Editing a minibinder against a Pirellulaceae oxidoreductase

The target was an oxidoreductase from Pirellulaceae, possibly a single domain of it: MNSLQLRSATRERNRCSYWDYYVDDRRLADVLDVGDFIPPIGWLGSVTELHFLSMLLRAADGDLSGNRAPLFVCAECADYGCGVLSCNIDRTYEGIVWRDFGMQTDYDDELIVDDRYRDRIYTFDPTEYYRTFSGHYDLAKSGG

The starting design was a helical minibinder of 78 residues: GKKTKEEKIYEKVLKIMYKKLRIAKEKGYPDKYEELKEAIKNGGKDVKKLIEYAKDFLSKHNEFLLYVVKKLEKELNQ

This is the structural model for those sequences.
């Protein structure tokens, strides 16, 4: 089982405070080398953030080609046309699985798979996964 | 008719730049908006010029899209 934690972070360029993924105590953005892209958690308006969290919880279908869920979005606009790192999120008897990471836009169905995330698979405990993202869902729902 | 490789690459770079332009307008970023307008204008119909101006803008504003444009440039030069 991989560990998953959200940790508070701040993007200096626009003073945006957000929640960042840590997997096995490492910043996932660094492991995948996603640059200036950030998770869509803690800095978008309530309606928008709830939709992103619904996809992470598998309570809504993924927005991106291949039923893929966005993990990291453009830190200035969150628009998929500015790039998005996405993955498949599957519920299995072993846990919640993040796999098939890739960068894409909404201009076409092209998925760019870099060697840094080719064949990466993370498996999370379902109870902790659900608690983590449901907690942030409730926070976003309350306006805060 | 079928589009050439050069035409396909030009169109994709242009779509990227126009998307950023539309976002800059919608989010109220006037300096970024004007910078994008100038880059698109200066690139004109020349794919190599558009790529150079796109890379200049994207190096400051979006590293992923810079990577995408660099890949397209590599394809163009094959």
């Amino acid at each position: 089982m991989n560990s998953l934690q959200l940790r508070s972070a701040t993007r200096e360029r626009n003073r945006c405070s957000y929640w960042d993924y840590y997997v096995d105590d490492r910043r996932l953005a660094d492991v995948l080398d996603v640059g200036d892209f950030i998770p869509p958690i803690g800095w978008l308006g309530s309606v928008t953030e709830l939709h992103f969290l619904s996809m992470l919880l598998r309570a809504a279908d993924g927005d991106l080609s291949g039923n893929r869920a966005p993990l990291f979005v453009c830190a200035e606009c969150a628009d998929y046309g500015c790039g998005v790192l996405s993955c498949n999120i599957d519920r299995t008897y072993e846990g919640i699985v993040w796999r098939d990471f890739g960068m894409q836009t909404d201009y076409d169905d092209e998925l760019i798979v870099d060697d840094r995330y080719r064949d990466r698979i993370y498996t999370f405990d379902p109870t902790e996964y659900y608690r983590t993202f449901s907690g942030h869902y409730d926070l976003a729902k309350s306006g805060g | 008719g079928k589009k050439t490789k050069e035409e396909k690459i030009y169109e994709k770079v242009l779509k990227i730049m126009y998307k950023k332009l539309r976002i800059a307008k919608e989010k109220g970023y006037p300096d970024k908006y004007e910078e994008l307008k100038e880059a698109i204008k200066n690139g004109g119909k020349d794919v190599k010029k558009l790529i150079e101006y796109a890379k200049d803008f994207l190096s400051k504003h979006n590293e992923f899209l810079l990577y995408v444009v660099k890949k397209l440039e590599k394809e163009l030069n094959q």

The target's site combined an acidic, cysteine-containing stretch from Glu76 to Gly83, a strand and loop from Met103 to Ile112, and Phe37. The binder met it mainly with its first and fourth helices. All structures and binding outcomes here were computed, and none was tested experimentally.

The first variant combined K12H and N62R. Binder Lys12 had formed salt bridges with target Asp108 and Glu110, while Asn62 touched target Phe37 and hydrogen-bonded to the Cys82 backbone. Computed binding went down. No reliable pose emerged, leaving the cause unclear.

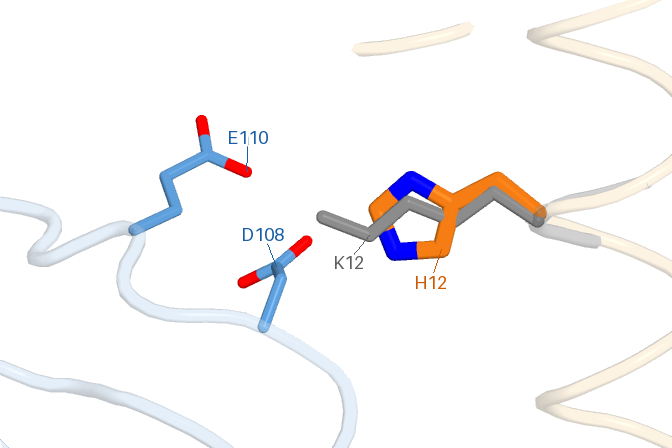
K12H is overlaid on the starting pose near Asp108 and Glu110, with the old side chain gray, the new one orange and target residues blue. Dashes in these pictures mark polar contacts in a single prediction; the text goes by what most predictions agree on, which may be fewer bonds.

Next came K19R with D31E. Binder Lys19 had paired with target Asp79 and Asp106 and lain against Gly81 and Tyr107; Asp31 had no lasting target contact. Predicted affinity increased greatly, and this became the running best. Arg19 kept the same partners and Glu31 stayed out of contact. Arginine's broad, flat charged group may suit paired carboxylates beside an aromatic ring, though the edits were not separated.

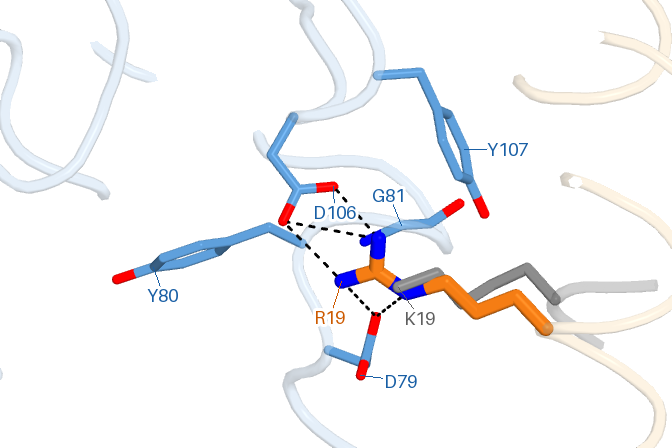
K19R is shown with target Asp79, Gly81, Asp106 and Tyr107.

R19L and Y67M replaced that arginine and binder Tyr67, which now rested on target Ile112. Predicted binding was far weaker. Leu19 touched only Gly81, and Met67 made no persistent contact. Losing the salt bridges was probably costly, but the tyrosine's packing went too.

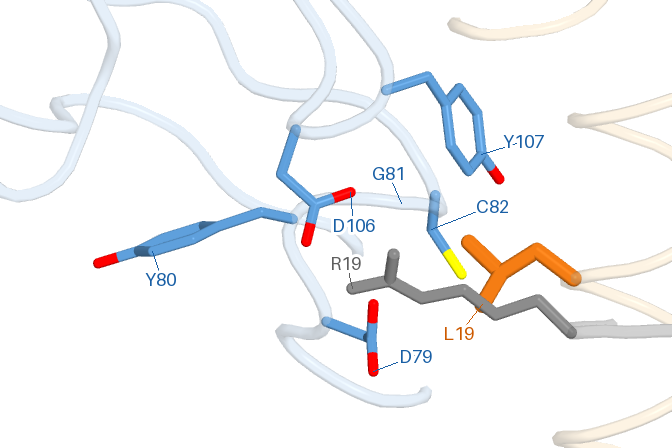
R19L is shown with target Asp79, Gly81, Asp106 and Tyr107.

Y67K and K71E changed the same tyrosine and binder Lys71, which formed a salt bridge with target Glu110. The variant underperformed badly in silico. Lys67 moved to target Met103, while Glu71 and binder Val68 met Ile112 and Phe64 left it. Reversing a charge beside Glu110 and removing a ring were both plausible costs.

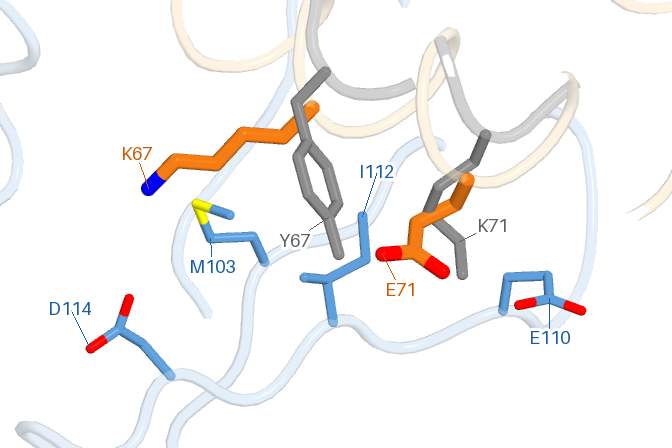
Y67K and K71E are shown with target Met103, Glu110 and Ile112.

Y67H alone put a different ring at the binder's contact with target Ile112. Computed binding went down. His67 still packed there, so its smaller, more polar ring presumably covered the hydrophobic side chain less well.

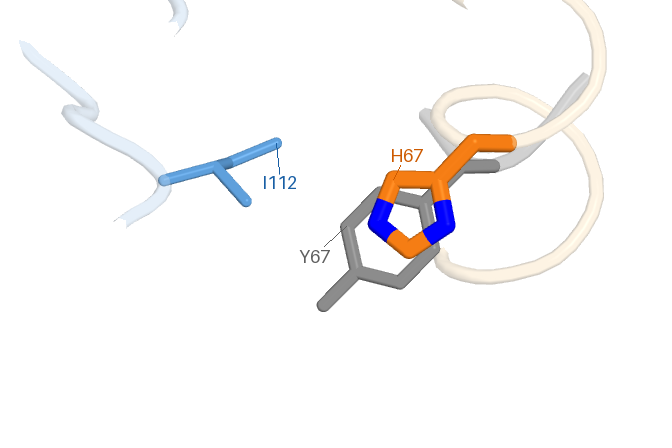
Y67H is shown with target Ile112.

K27V replaced a binder lysine that lay against target Cys77. Predicted affinity was essentially unchanged, and the edit was not kept. Val27 only grazed target Glu76 and Cys77, suggesting that the lysine's contact contributed little.

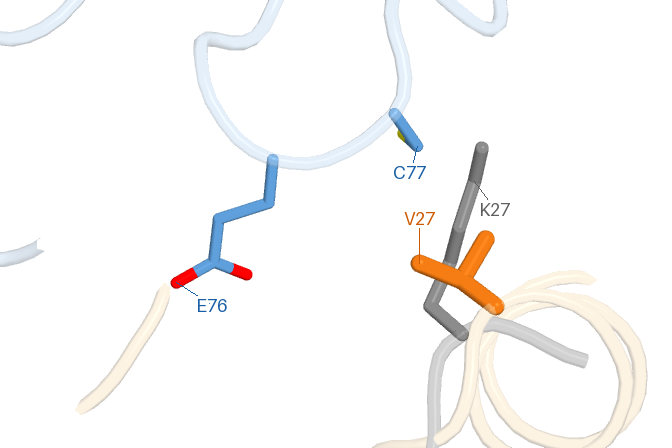
K27V is shown with target Glu76 and Cys77.

K12R came with I23P. Binder Lys12 had paired with target Asp108, and Ile23 had packed against target Cys77 and Asp79. Predicted binding was much weaker, with no dependable pose. Proline probably disrupted the first helix, although the arginine's effect could not be separated.

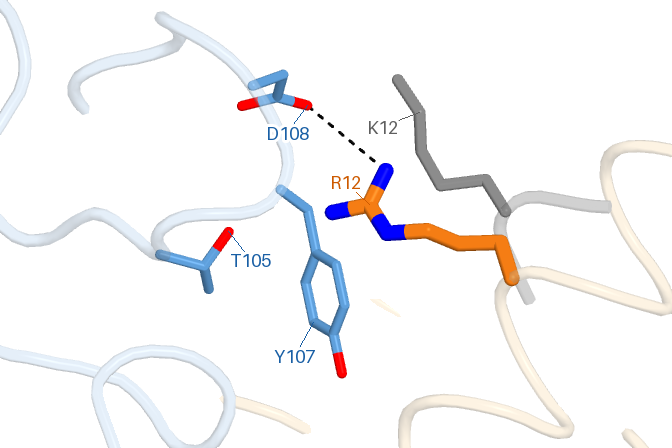
K12R is shown with target Thr105, Tyr107 and Asp108.

I23V and K71T shortened the binder side chains that met target Cys77 and Asp79, and Glu110, respectively. Predicted affinity decreased. Val23 retained both partners, whereas Thr71 no longer held any. The missing salt bridge was the visible loss, though looser packing by valine may have contributed.

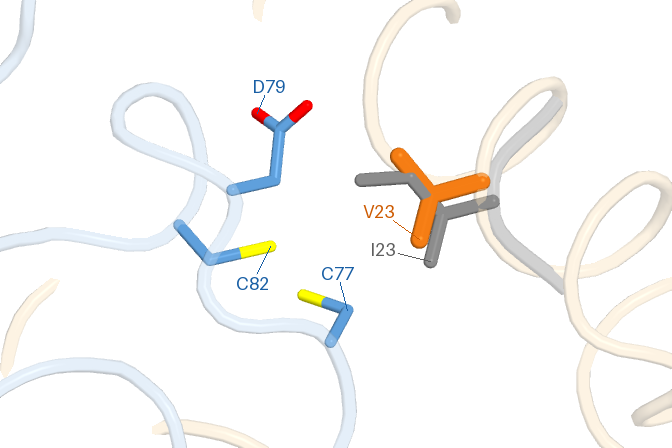
I23V is shown with target Cys77, Asp79 and Cys82.

F64Y was paired with Y67R. Binder Phe64 had nestled among target Phe37, Gly83, Met103, Gln104, Thr105 and Ile112, the last shared with Tyr67. Computed binding went down sharply. Tyr64 kept only Gly83 and Met103. Arg67 gained a salt bridge to target Asp114 but approached Arg116, and binder Glu75 neared target Glu110. Binder Tyr29 also lost its hydrogen bond to the target's Glu76 backbone. Lost packing and like-charge repulsion probably outweighed the new pairing.

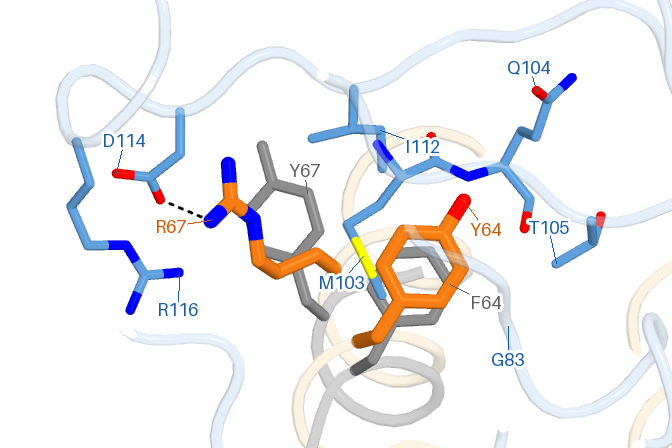
F64Y and Y67R are shown with target Gly83, Met103, Ile112, Asp114 and Arg116.

K20Y and K71H replaced the binder lysines that touched target Cys82 and paired with Glu110. This variant underperformed by a wide margin in silico. Tyr20 stayed on Cys82, while His71 hydrogen-bonded to Glu110 and touched Ile112. Binder Phe64 shifted from target Gln104 and Ile112 toward Val34 and Val84, and the Tyr29 hydrogen bond disappeared. The displacement and the lost salt bridge may both have mattered.

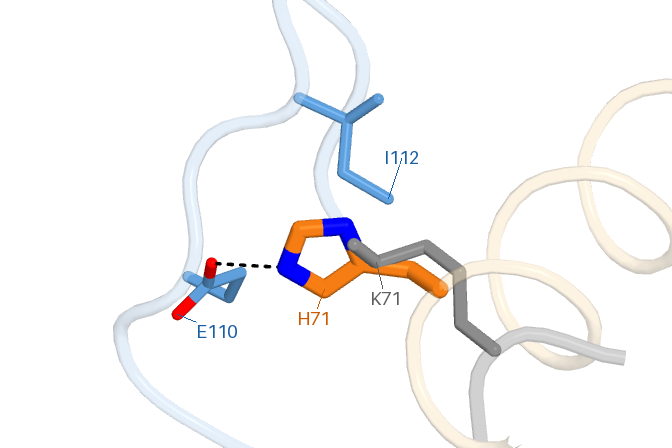
K71H is shown with target Glu110 and Ile112.

K20Q by itself altered the binder lysine lying against target Cys82. Predicted binding was stronger, and the variant became the running best, carrying K19R and D31E with it. Gln20 hydrogen-bonded to the target's Gly81 backbone. Its neutral amide apparently suited this exposed main chain better than the lysine had.

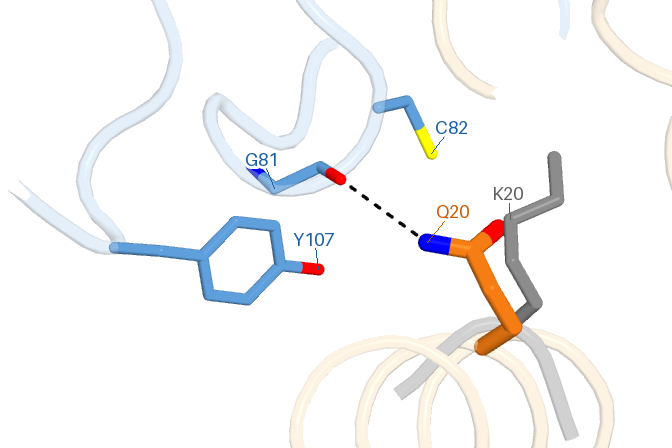
K20Q is shown with target Gly81, Cys82 and Tyr107.

Y67H was then tried on this background, where binder Tyr67 still covered target Ile112. Predicted affinity decreased. The histidine kept the contact, again suggesting that it offered a poorer packing surface.

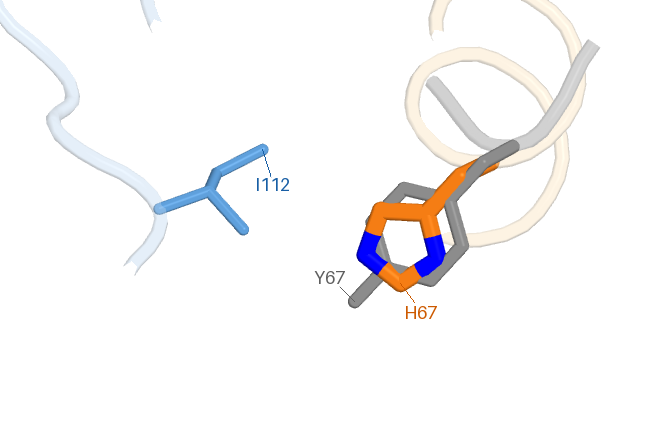
Y67H is shown beside target Ile112.

K27V and Y67H together changed the binder's contacts with target Cys77 and Ile112. Computed binding went down. Both new side chains only brushed the target, and binder Tyr29 lost its hydrogen bond. Given the single edits, histidine was the likelier cause.

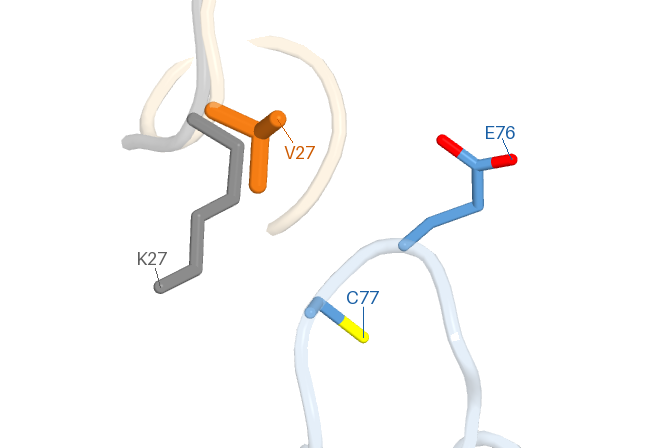
K27V is shown beside target Glu76 and Cys77.

R19E and K71E reversed the binder charges facing target Asp79 and Asp106, and Glu110. Predicted binding was far weaker. Glu19 still touched Tyr107 but sat near the like-charged Asp106, and Glu71 had no stable partner. Binder Lys12 also parted from target Asp108. Binder Arg22 took over Asp79, which apparently could not offset placing acids against an acidic surface.

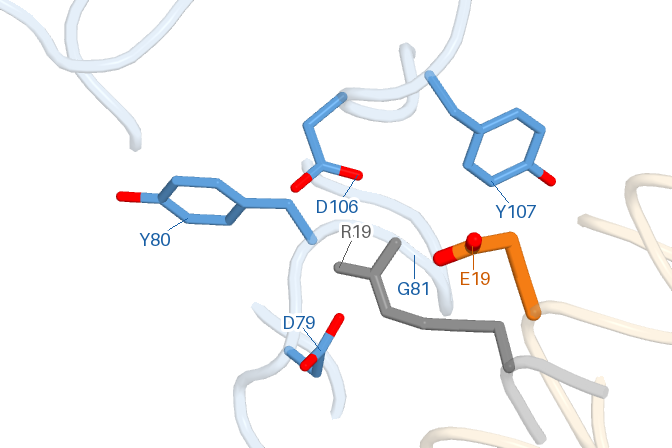
R19E is shown with target Asp79, Asp106 and Tyr107.

R19K and F64W changed the binder arginine between the target's aspartates and the phenylalanine in the pocket around target Met103. Predicted affinity decreased steeply. Lys19 kept its salt bridges but lost Tyr107, and Trp64 held only target Phe37 and Met103. Binder Lys12, Lys15 and Tyr29 lost target Asp108, Tyr107 and Glu76, respectively. Either edit could have loosened the fit.

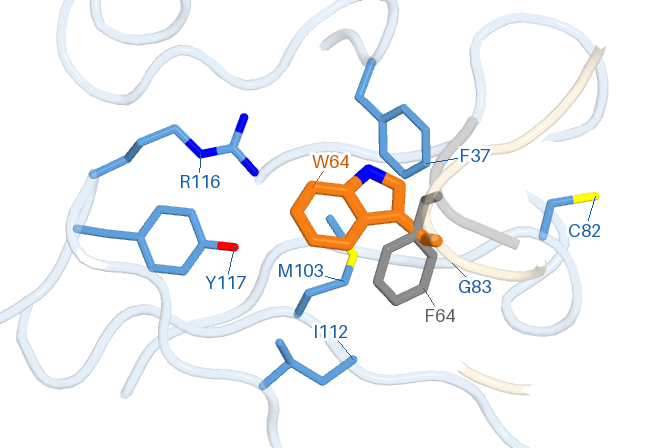
F64W is shown with target Phe37, Gly83, Met103 and Ile112.

F64W was also combined with Y67I, replacing both binder rings that touched target Ile112. The variant underperformed in silico. Ile67 kept that contact, while Trp64 retained target Phe37, Gly83 and Met103 and reached Val34, Val84 and Leu85, leaving Gln104, Thr105 and Ile112. The larger ring seemed to sit differently, but its effect was entangled with the loss of tyrosine.

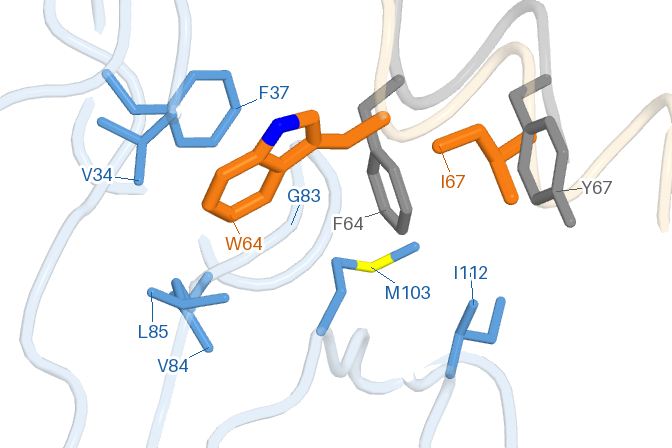
F64W and Y67I are shown with target Val34, Phe37, Val84, Leu85, Met103 and Ile112.

R19K with F64Y revisited the binder residues at the target's aspartate pair and Met103 pocket. Computed binding went down a long way, and no trustworthy pose remained. A hydroxyl may be awkward in that largely nonpolar pocket, but there were no contacts to apportion the loss.

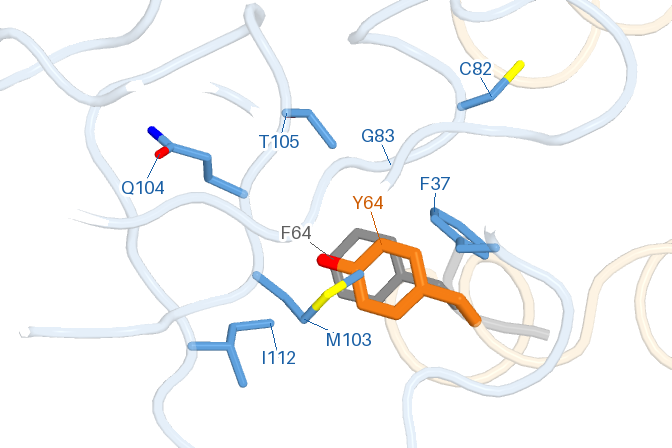
F64Y is shown with target Phe37, Gly83, Met103 and Ile112.

L65V shortened the binder leucine that packed against target Cys82. Predicted binding was much weaker. Val65 still reached Cys82, but binder Lys12, Lys15 and Phe64 lost target Asp108, Tyr107 and Ile112, respectively, despite new contacts such as a hydrogen bond from binder Gln20 to Tyr107. The shorter, beta-branched side chain probably changed how the helices sat on the target.

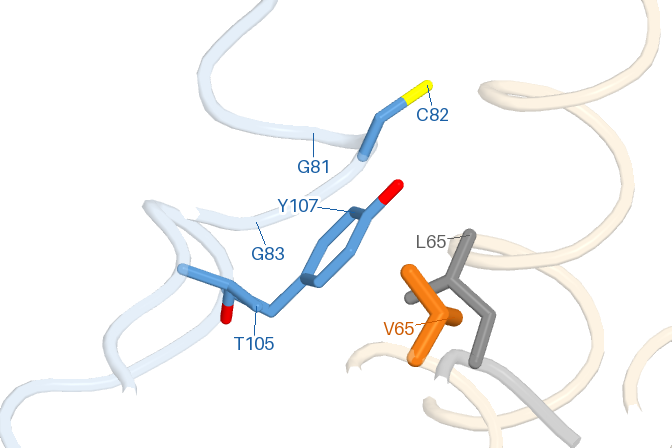
L65V is shown with target Gly81, Cys82 and Tyr107.

F64L put an aliphatic side chain in place of the binder ring spanning target Phe37 to Ile112. Predicted affinity decreased greatly. Leu64 kept Phe37, Gly83 and Met103 but missed Gln104, Thr105 and Ile112, and binder Leu65 came off target Cys82. Leucine was probably too small to fill the pocket.

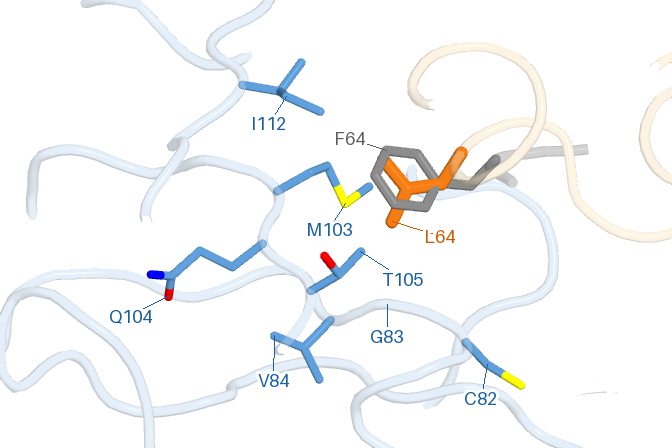
F64L is shown with target Gly83, Met103, Gln104, Thr105 and Ile112.

The best design overall carried K19R, D31E and K20Q, and its predicted binding was far stronger than the start's, with a confidently modelled interface: GKKTKEEKIYEKVLKIMYRQLRIAKEKGYPEKYEELKEAIKNGGKDVKKLIEYAKDFLSKHNEFLLYVVKKLEKELNQ

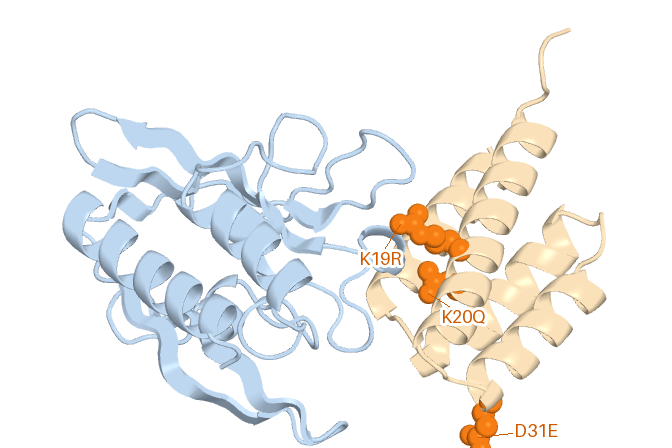
The final complex shows the target in pale blue and the binder in pale orange, with side chains that differ from the start as orange spheres.

The predictions favored a binder that met this target's acids with positive charge: Arg19 between target Asp79 and Asp106 and against Tyr107, with Lys12 at Asp108 and Lys71 at Glu110, although these positions were only edited alongside others. At binder position 20 they favored glutamine, hydrogen-bonding to the target's Gly81 backbone.

They also favored close packing by binder Phe64 in the pocket around target Phe37, Met103 and Ile112, Leu65 on Cys82, and Tyr67 on Ile112, where single edits to smaller side chains all weakened predicted binding. Binder Ile23 covered target Cys77 and Asp79, while position 27 tolerated valine. The modelled outcomes argued against acids at binder positions 19 and 71, proline within the first helix, and tyrosine or tryptophan at 64, though each was seen only in combination.